Client: The target is an ArsR family transcriptional regulator from Candidatus Aminicenantes bacterium: MIKLSYEQKIREVSTWLEALANPLRLKLFRLLAEGDFCVCELQRLLEVEQSRLSHQLRLLRLSGLIEAKEEGRWSVYSMAPKWKKHPLVVALKEALPMEALEKEAIERTKRESLRLKRLTPAQV

The starting nanobody, numbered sequentially along its chain, is: EVQLVESGGGLVQAGESLRLSCAASGSTSNIDMIGWYRQPPGKQREGVAAIFGFDDIVYAESVKGRFAISKANAKNTVYLQMNSLRPEDTAVYYCKVKKDGNDYWGQGTQVTVSS

Co-folded model of the target and the binder:
């Protein structure tokens, strides 16, 4: 039986707001609304050093906003399932719309992903 | 705060080439995207080409293979080389920067391609 008290809902939303009160964490969370990415893929989309990016992703994960999964040699980040269709995320996407070139950059990153391409390895 | 100045527009005939320049000044560190947009007569502004992150380049489908975006290492300058120009490339061309959640636009430069 899973019922959240109003007080528990207040704490959950407060944590969400605190985690996203940083511009880089907000950009990262917004990108993860468009798909799952590793650090190297996110670096194609943002001018940020790997260590800073990994640190901010760790803070988002510790706040419960995103999850990390190991896929081979990559740590793959995704939005936590409870947030994917949450009204706050819907509003965030409406407040931070992506332009056609930004969508193309994301789709190109997915098409050229070494981690995704490994699903069709060459014959030995 | 970022200030953007475009240059290099003009009148050319179909099939010719033109090179646009965009000089960025002010606070130019940590730029998420720098790129070119255009507004054809009577139409909405549309994306043409952009550099994301450090050097990840994307193009609109309509200009792939004809246009090339680049930047100068020593300056905050971005170029758009436009080859094989067509009348439908006629537009005001704008330089844009995205930085820290803000959009910065130049005033635009007119490109007119006659048949």
């Amino acid at each position: 039986m899973i019922k959240l008290s109003y007080e528990q809902k207040i704490r959950e939303v407060s944590t969400w707001l605190e985690a996203l009160a940083n511009p880089l964490r907000l950009k990262l969370f917004r990108l993860l609304a468009e798909g799952d990415f590793c650090v190297c893929e996110l670096q194609r989309l943002l001018e940020v050093e790997q260590s800073r990016l990994s640190h901010q992703l760790r803070l988002l994960r510790l706040s419960g906003l995103i999850e990390a999964k190991e896929e081979g040699r990559w740590s793959v980040y995704s939005m936590a399932p409870k947030w994917k269709k949450h009204p706050l995320v819907v509003a965030l996407k409406e407040a931070l719309p992506m332009e056609a070139l930004e969508k193309e950059a994301i789709e190109r990153t997915k098409r050229e992903s070494l981690r995704l391409k490994r699903l069709t390895p060459a014959q030995v | 705060e970022v200030q953007l100045v475009e240059s290099g527009g003009g009148l050319v005939q179909a099939g010719e080439s033109l090179r646009l320049s965009c000089a960025a000044s002010g606070s130019t560190s940590n730029i998420d995207m720098i790129g070119w947009y255009r507004q054809p007569p009577g139409k909405q502004r549309e994306g043409v080409a952009a550099i994301f992150g450090f050097d990840d380049i994307v193009y609109a489908e309509s200009v792939k293979g004809r246009f090339a975006i680049s930047k100068a290492n020593a300056k905050n300058t971005v170029y758009l080389q436009m080859n094989s120009l067509r009348p439908e490339d006629t537009a005001v061309y704008y330089c844009k920067v995205k930085k820290d959640g803000n959009d910065y636009w130049g005033q635009g430069t007119q490109v007119t391609v006659s048949s």

Consultant: Every structure and binding outcome here is predicted, not measured.

Client: Does F52Y bring stronger binding than the starting design, our parent?

Consultant: No, predicted binding weakens. Phe52, in the binder's CDR2, lies against Leu101, Glu102 and Ala105 on a target helix. With tyrosine, no reliable complex emerges. The added hydroxyl may be hard to accommodate there.

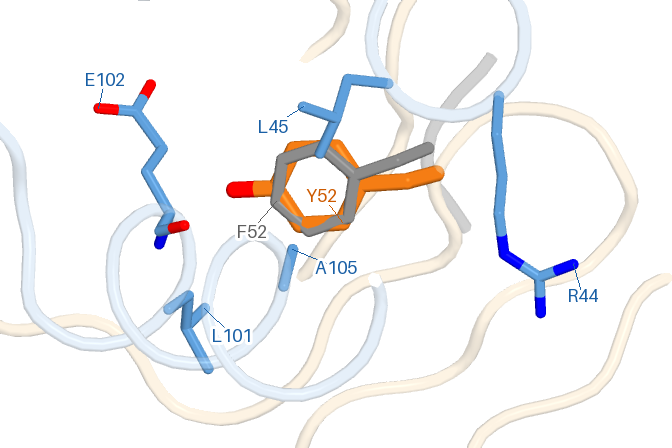
F52Y near target Leu101, Glu102 and Ala105, with the old side chain gray, the new one orange and target residues blue. Only one of the repeated predictions is pictured each time, with dashes for its possible hydrogen bonds; a bond that most other predictions lack is treated as absent in the text.

Client: Can the V58T variant out-bind the parent?

Consultant: No, it is predicted to fall short. Val58 in CDR2 rests on the target's Leu101, Glu104 and Ala105, and the variant's placement is uncertain. Threonine has nearly valine's shape but trades a methyl for a hydroxyl, which suggests this spot prefers a nonpolar surface.

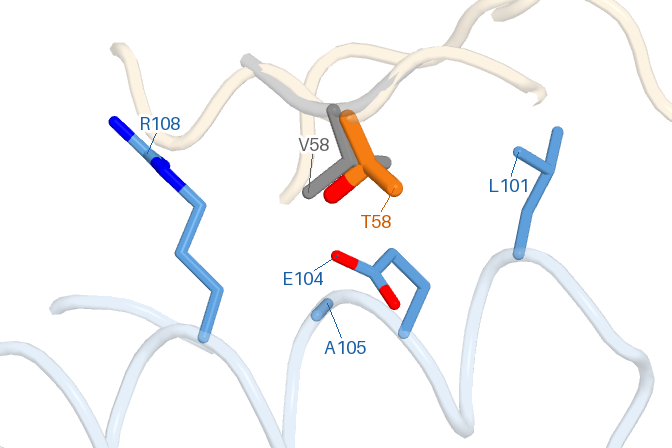
V58T laid onto the parent's pose, with target Leu101, Glu104 and Ala105.

Client: Does D56Y leave binding unchanged?

Consultant: No, computed binding goes up. Asp56 in CDR2 forms a salt bridge with the target's Arg44. Tyrosine gives that up, but contacts Arg44, Leu45, Ala105 and Arg108, and hydrogen-bonds to Thr109 and the backbones of Ala105 and Thr109. Linking two helical stretches of the target apparently outweighs the charge pair. This variant becomes the parent.

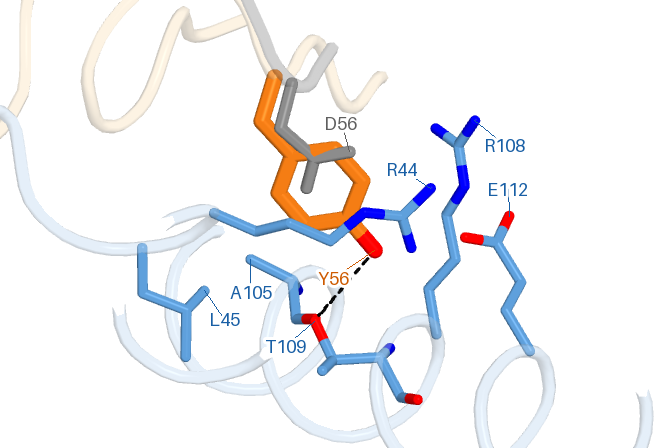
D56Y with target Arg44, Leu45, Ala105, Arg108 and Thr109.

Client: I only have budget for variants expected to improve binding. Does D32W/F52R qualify?

Consultant: It doesn't; predicted binding drops sharply. Asp32 in CDR1 pairs with the target's Lys27, and Phe52 covers the Leu101 patch. The variant finds no dependable pose. Losing a salt bridge, adding bulk or putting a charge on that patch could each hurt, and this trial cannot separate them.

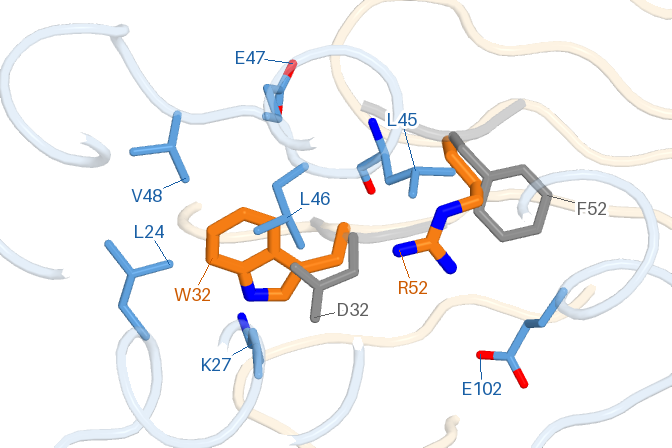
D32W/F52R laid onto the parent's pose, with target Lys27, Leu45, Glu47 and Glu102.

Client: How's binding affected by F52Y, now that the parent has Tyr56?

Consultant: Very negatively, in the prediction. Phenylalanine's fit against target Leu101, Glu102 and Ala105 again gives way to an unresolved complex. The gain at position 56 does not appear to make the extra hydroxyl tolerable.

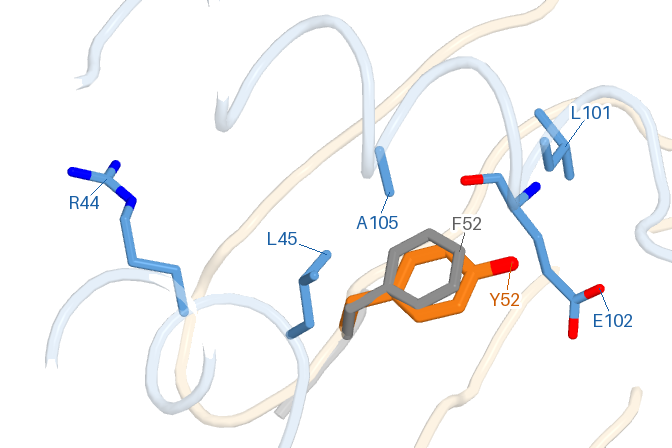
F52Y with target Arg44, Leu45, Leu101, Glu102 and Ala105.

Client: Does K98M bring stronger binding than the parent's?

Consultant: No, modelled binding weakens greatly. Lys98 in CDR3 makes a salt bridge with the target's Glu102. Methionine is similarly long but uncharged, and the variant cannot be placed reliably. The positive charge probably helps seat this parent.

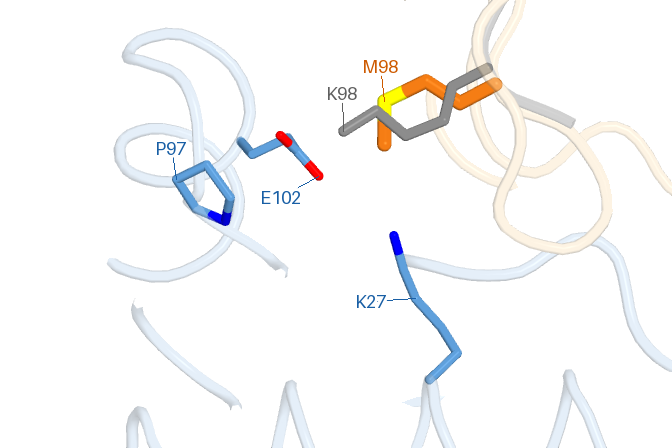
K98M with target Lys27, Pro97 and Glu102.

Client: Can N30D out-bind the parent?

Consultant: No, the prediction is about a tie. Asn30 in CDR1 only grazes the target's Glu47 and Arg52, while aspartate forms a salt bridge with Arg52. A charge pair at the rim may gain little over contact with water. The parent keeps Asn30.

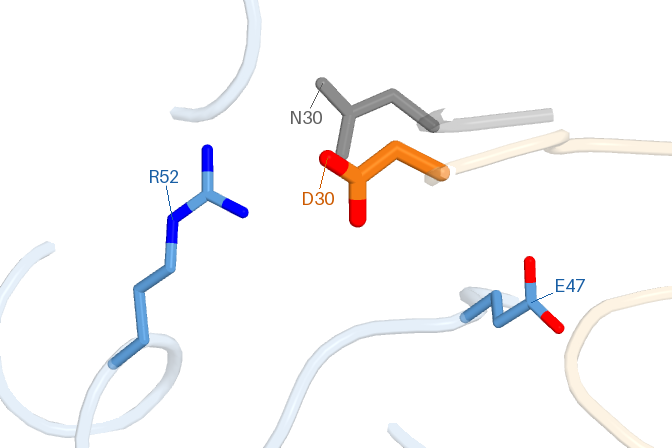
N30D with target Glu47 and Arg52.

Client: Does Y56D/K98Q leave binding unchanged?

Consultant: No, predicted binding goes far down. The edits remove Tyr56's network across target Arg44 to Thr109 and Lys98's pairing with Glu102, leaving no trustworthy pose. Both losses are plausible causes given the earlier trials, but their shares are unknown.

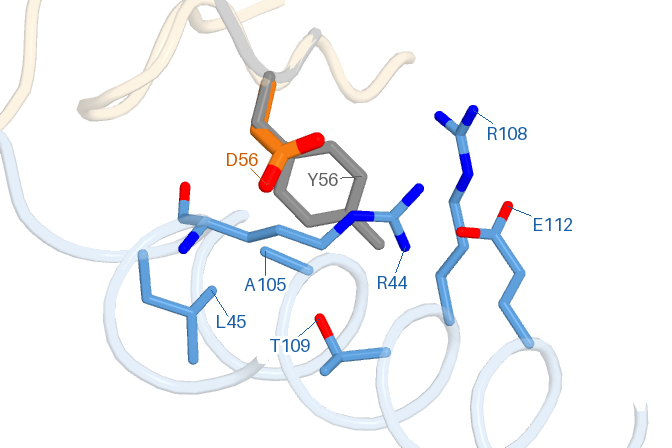
The Y56D edit laid onto the parent's pose, with target Arg44, Ala105, Arg108 and Thr109.

Client: Does Y56T qualify for my budget?

Consultant: It qualifies; computed binding goes up. Tyrosine's reach to the target's Thr109 disappears, but threonine hydrogen-bonds to both the side chain and backbone of Arg44 and still touches Ala105. The contacts alone don't explain the gain, though a compact hydroxyl side chain may fit with less strain. Thr56 is carried forward.

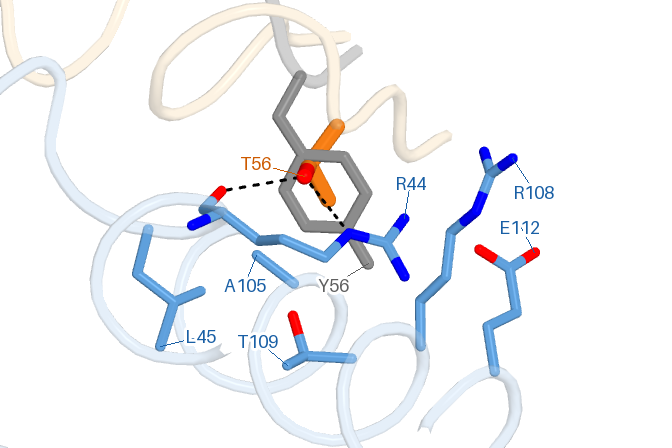
Y56T with target Arg44, Leu45, Ala105 and Thr109.

Client: How's binding affected by F54Y/D100I?

Consultant: Very positively, by prediction. In CDR2, Phe54 leans on the target's Glu47; Tyr54 also contacts Gln43 and Val48, with a backbone-to-backbone hydrogen bond to Gln43. In CDR3, Asp100 scarcely reaches the target's Lys27, whereas Ile100 nestles against Pro23, Leu24 and Lys27, a helical surface that suits a hydrophobic side chain.

Elsewhere, binder Asp103 is no longer close to the like-charged target Glu99, although binder Lys98 now sits near target Lys27. Neither edit can take the credit alone, and both enter the parent.

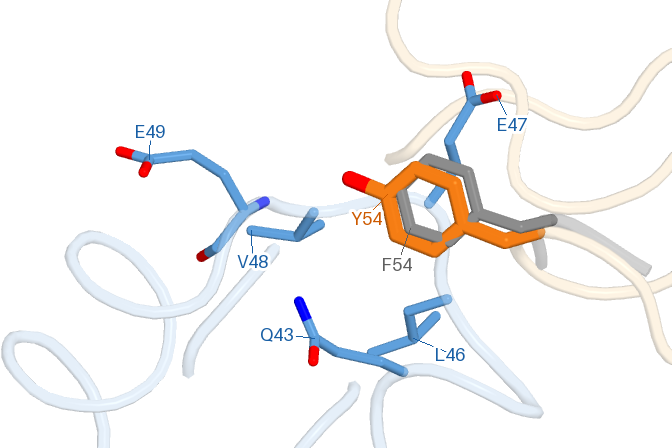
The F54Y edit with target Gln43, Glu47 and Val48.

Client: Does F52Y/V58N bring stronger binding than that parent's?

Consultant: No, expected binding is much weaker. Phe52 and Val58 share the target's Leu101 and Ala105, and with both made more polar, no convincing complex forms. That fits the earlier single edits at these positions, without isolating asparagine's effect.

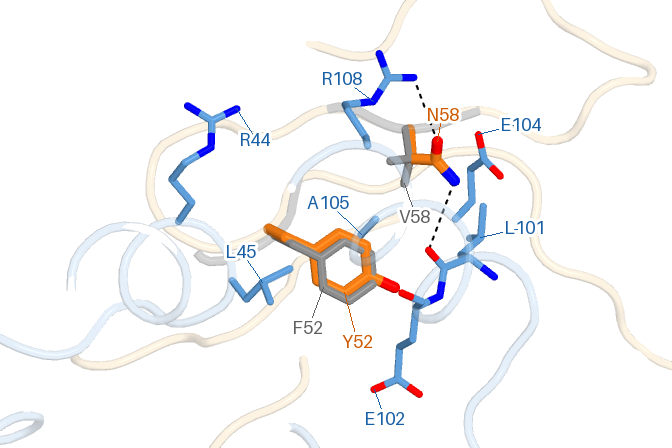
F52Y/V58N with target Leu101, Glu102, Glu104 and Ala105.

Client: Can N30H/I31Y out-bind the parent?

Consultant: No, they roughly tie in the prediction. Both CDR1 positions keep their backbone hydrogen bonds to the target's Glu47. His30 loses asparagine's side-chain bond to the Glu47 backbone, while Tyr31 adds a backbone-to-backbone one. A grip made mostly through the main chain may explain the tolerance. The parent stays.

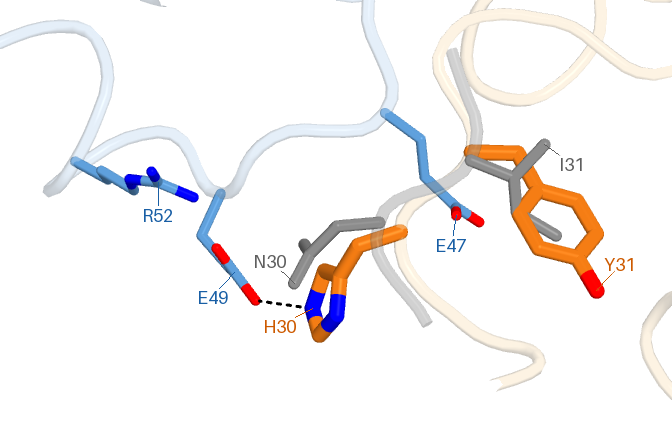
N30H/I31Y with target Glu47, Glu49 and Arg52.

Client: Does F52W/D55Y leave binding unchanged?

Consultant: No, modelled binding falls steeply. Trp52 keeps phenylalanine's partners and adds a hydrogen bond to the backbone of target Leu101. In CDR2, Tyr55 merely rests on the target's Arg44, where Asp55 forms a salt bridge. CDR1 also gains hydrogen bonds to target Arg52 and Glu47, so added contacts are no guarantee. The lost charge pair or tryptophan's bulk could be responsible.

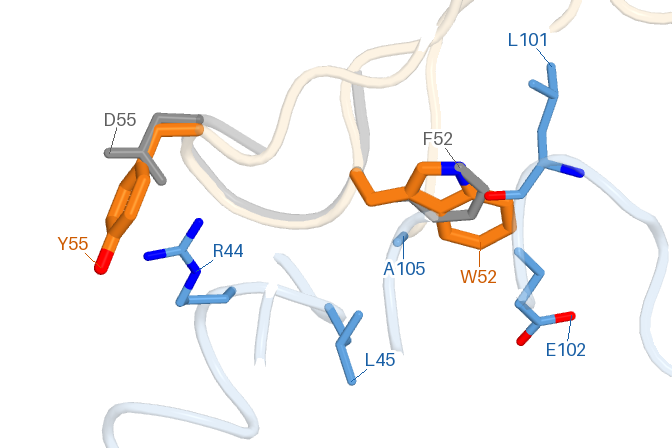
F52W/D55Y with target Arg44, Leu101, Glu102 and Ala105.

Client: Does G53Y qualify as an improvement?

Consultant: It doesn't; predicted binding goes down heavily. Gly53 in CDR2 skims the target from Gln43 to Glu47. Tyrosine there contacts Gln43, Leu46 and Glu47, but the binder's Tyr54 loses its hold on Gln43 and its packing on Glu47, and binder Asp103 again nears target Glu99. The new ring seems to crowd out its neighbor.

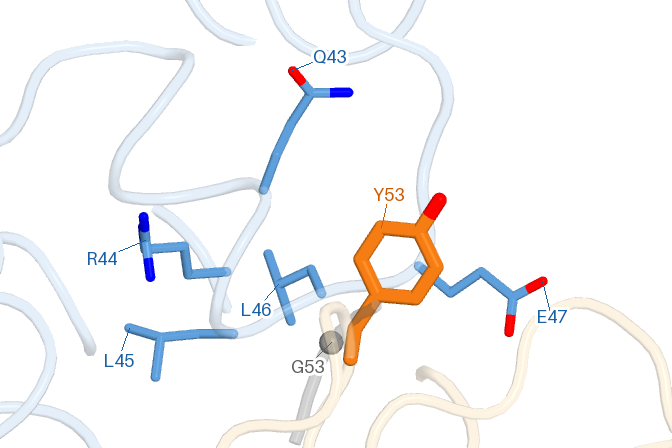
G53Y with target Gln43, Leu46 and Glu47.

Client: How's binding affected by G53D/D55L?

Consultant: Very negatively, as computed. Asp53 puts a side chain and a negative charge where glycine passes close to target Glu47, and Leu55 cannot keep the salt bridge with target Arg44. The variant has no settled pose, and either edit could be the cause.

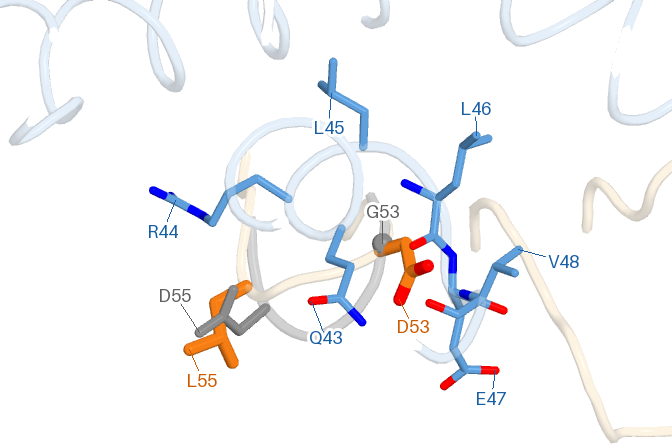
G53D/D55L laid onto the parent's pose, with target Gln43, Arg44 and Glu47.

Client: Does I31M bring stronger binding than the parent's?

Consultant: Yes, stronger binding is predicted. Met31 makes the same backbone hydrogen bond to the target's Glu47 as isoleucine, so its own contacts don't explain the gain. The binder's framework Lys75 gains a salt bridge with Glu47, perhaps through a small shift of CDR1. Met31 is kept.

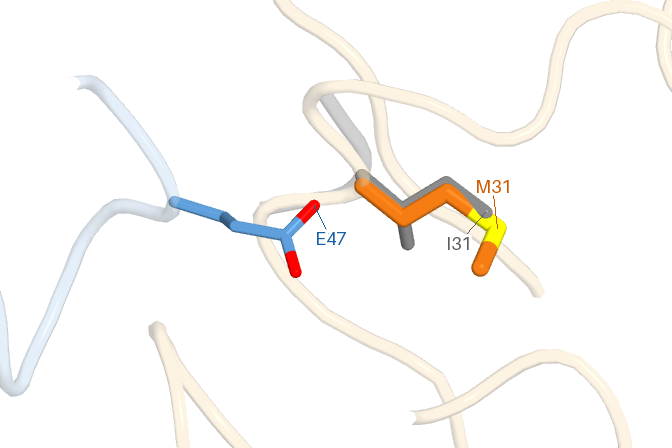
I31M with target Glu47.

Client: Which design comes out best overall?

Consultant: The one carrying I31M/F54Y/D56T/D100I. It is predicted to bind far better than the start, with a confidently modelled interface: EVQLVESGGGLVQAGESLRLSCAASGSTSNMDMIGWYRQPPGKQREGVAAIFGYDTIVYAESVKGRFAISKANAKNTVYLQMNSLRPEDTAVYYCKVKKIGNDYWGQGTQVTVSS

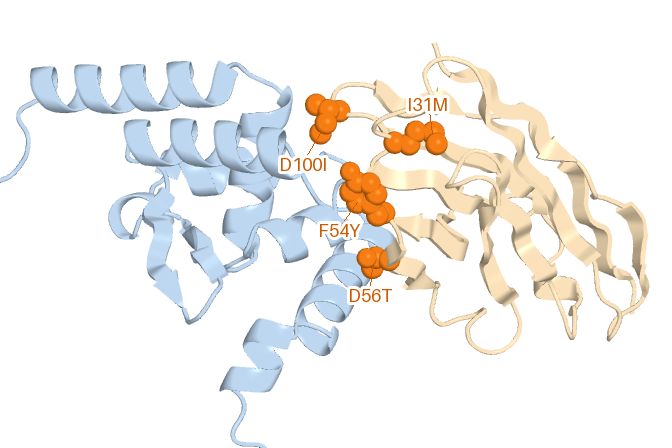
The whole final complex, with the target pale blue, the binder pale orange and the side chains that differ from the start as orange spheres.

Client: So what does this target want from a binder?

Consultant: The predictions favor nonpolar cover for the target's Leu101 and Ala105, supplied by binder Phe52 and Val58. At position 56, they favor a neutral side chain with a hydroxyl between target Arg44 and Ala105, with threonine ahead of tyrosine and both ahead of aspartate.

They also favor Tyr54 along target Gln43, Glu47 and Val48 together with hydrophobic Ile100 against Pro23 and Leu24, though those edits are only seen as a pair. CDR1 holds target Glu47 largely through its backbone and accepts some variation, with methionine preferred at 31. Around the edges, binder Lys64, Lys75 and Lys96 pair with target Glu104, Glu47 and Glu99 respectively.

The predictions argue against added polarity at binder positions 52 and 58, and against replacing Gly53 with something bulky. Removing Lys98's charge is costly in an earlier parent, although its salt bridge is not among the final contacts. Asp55 is also safer kept, with the caveat that its replacements never come alone.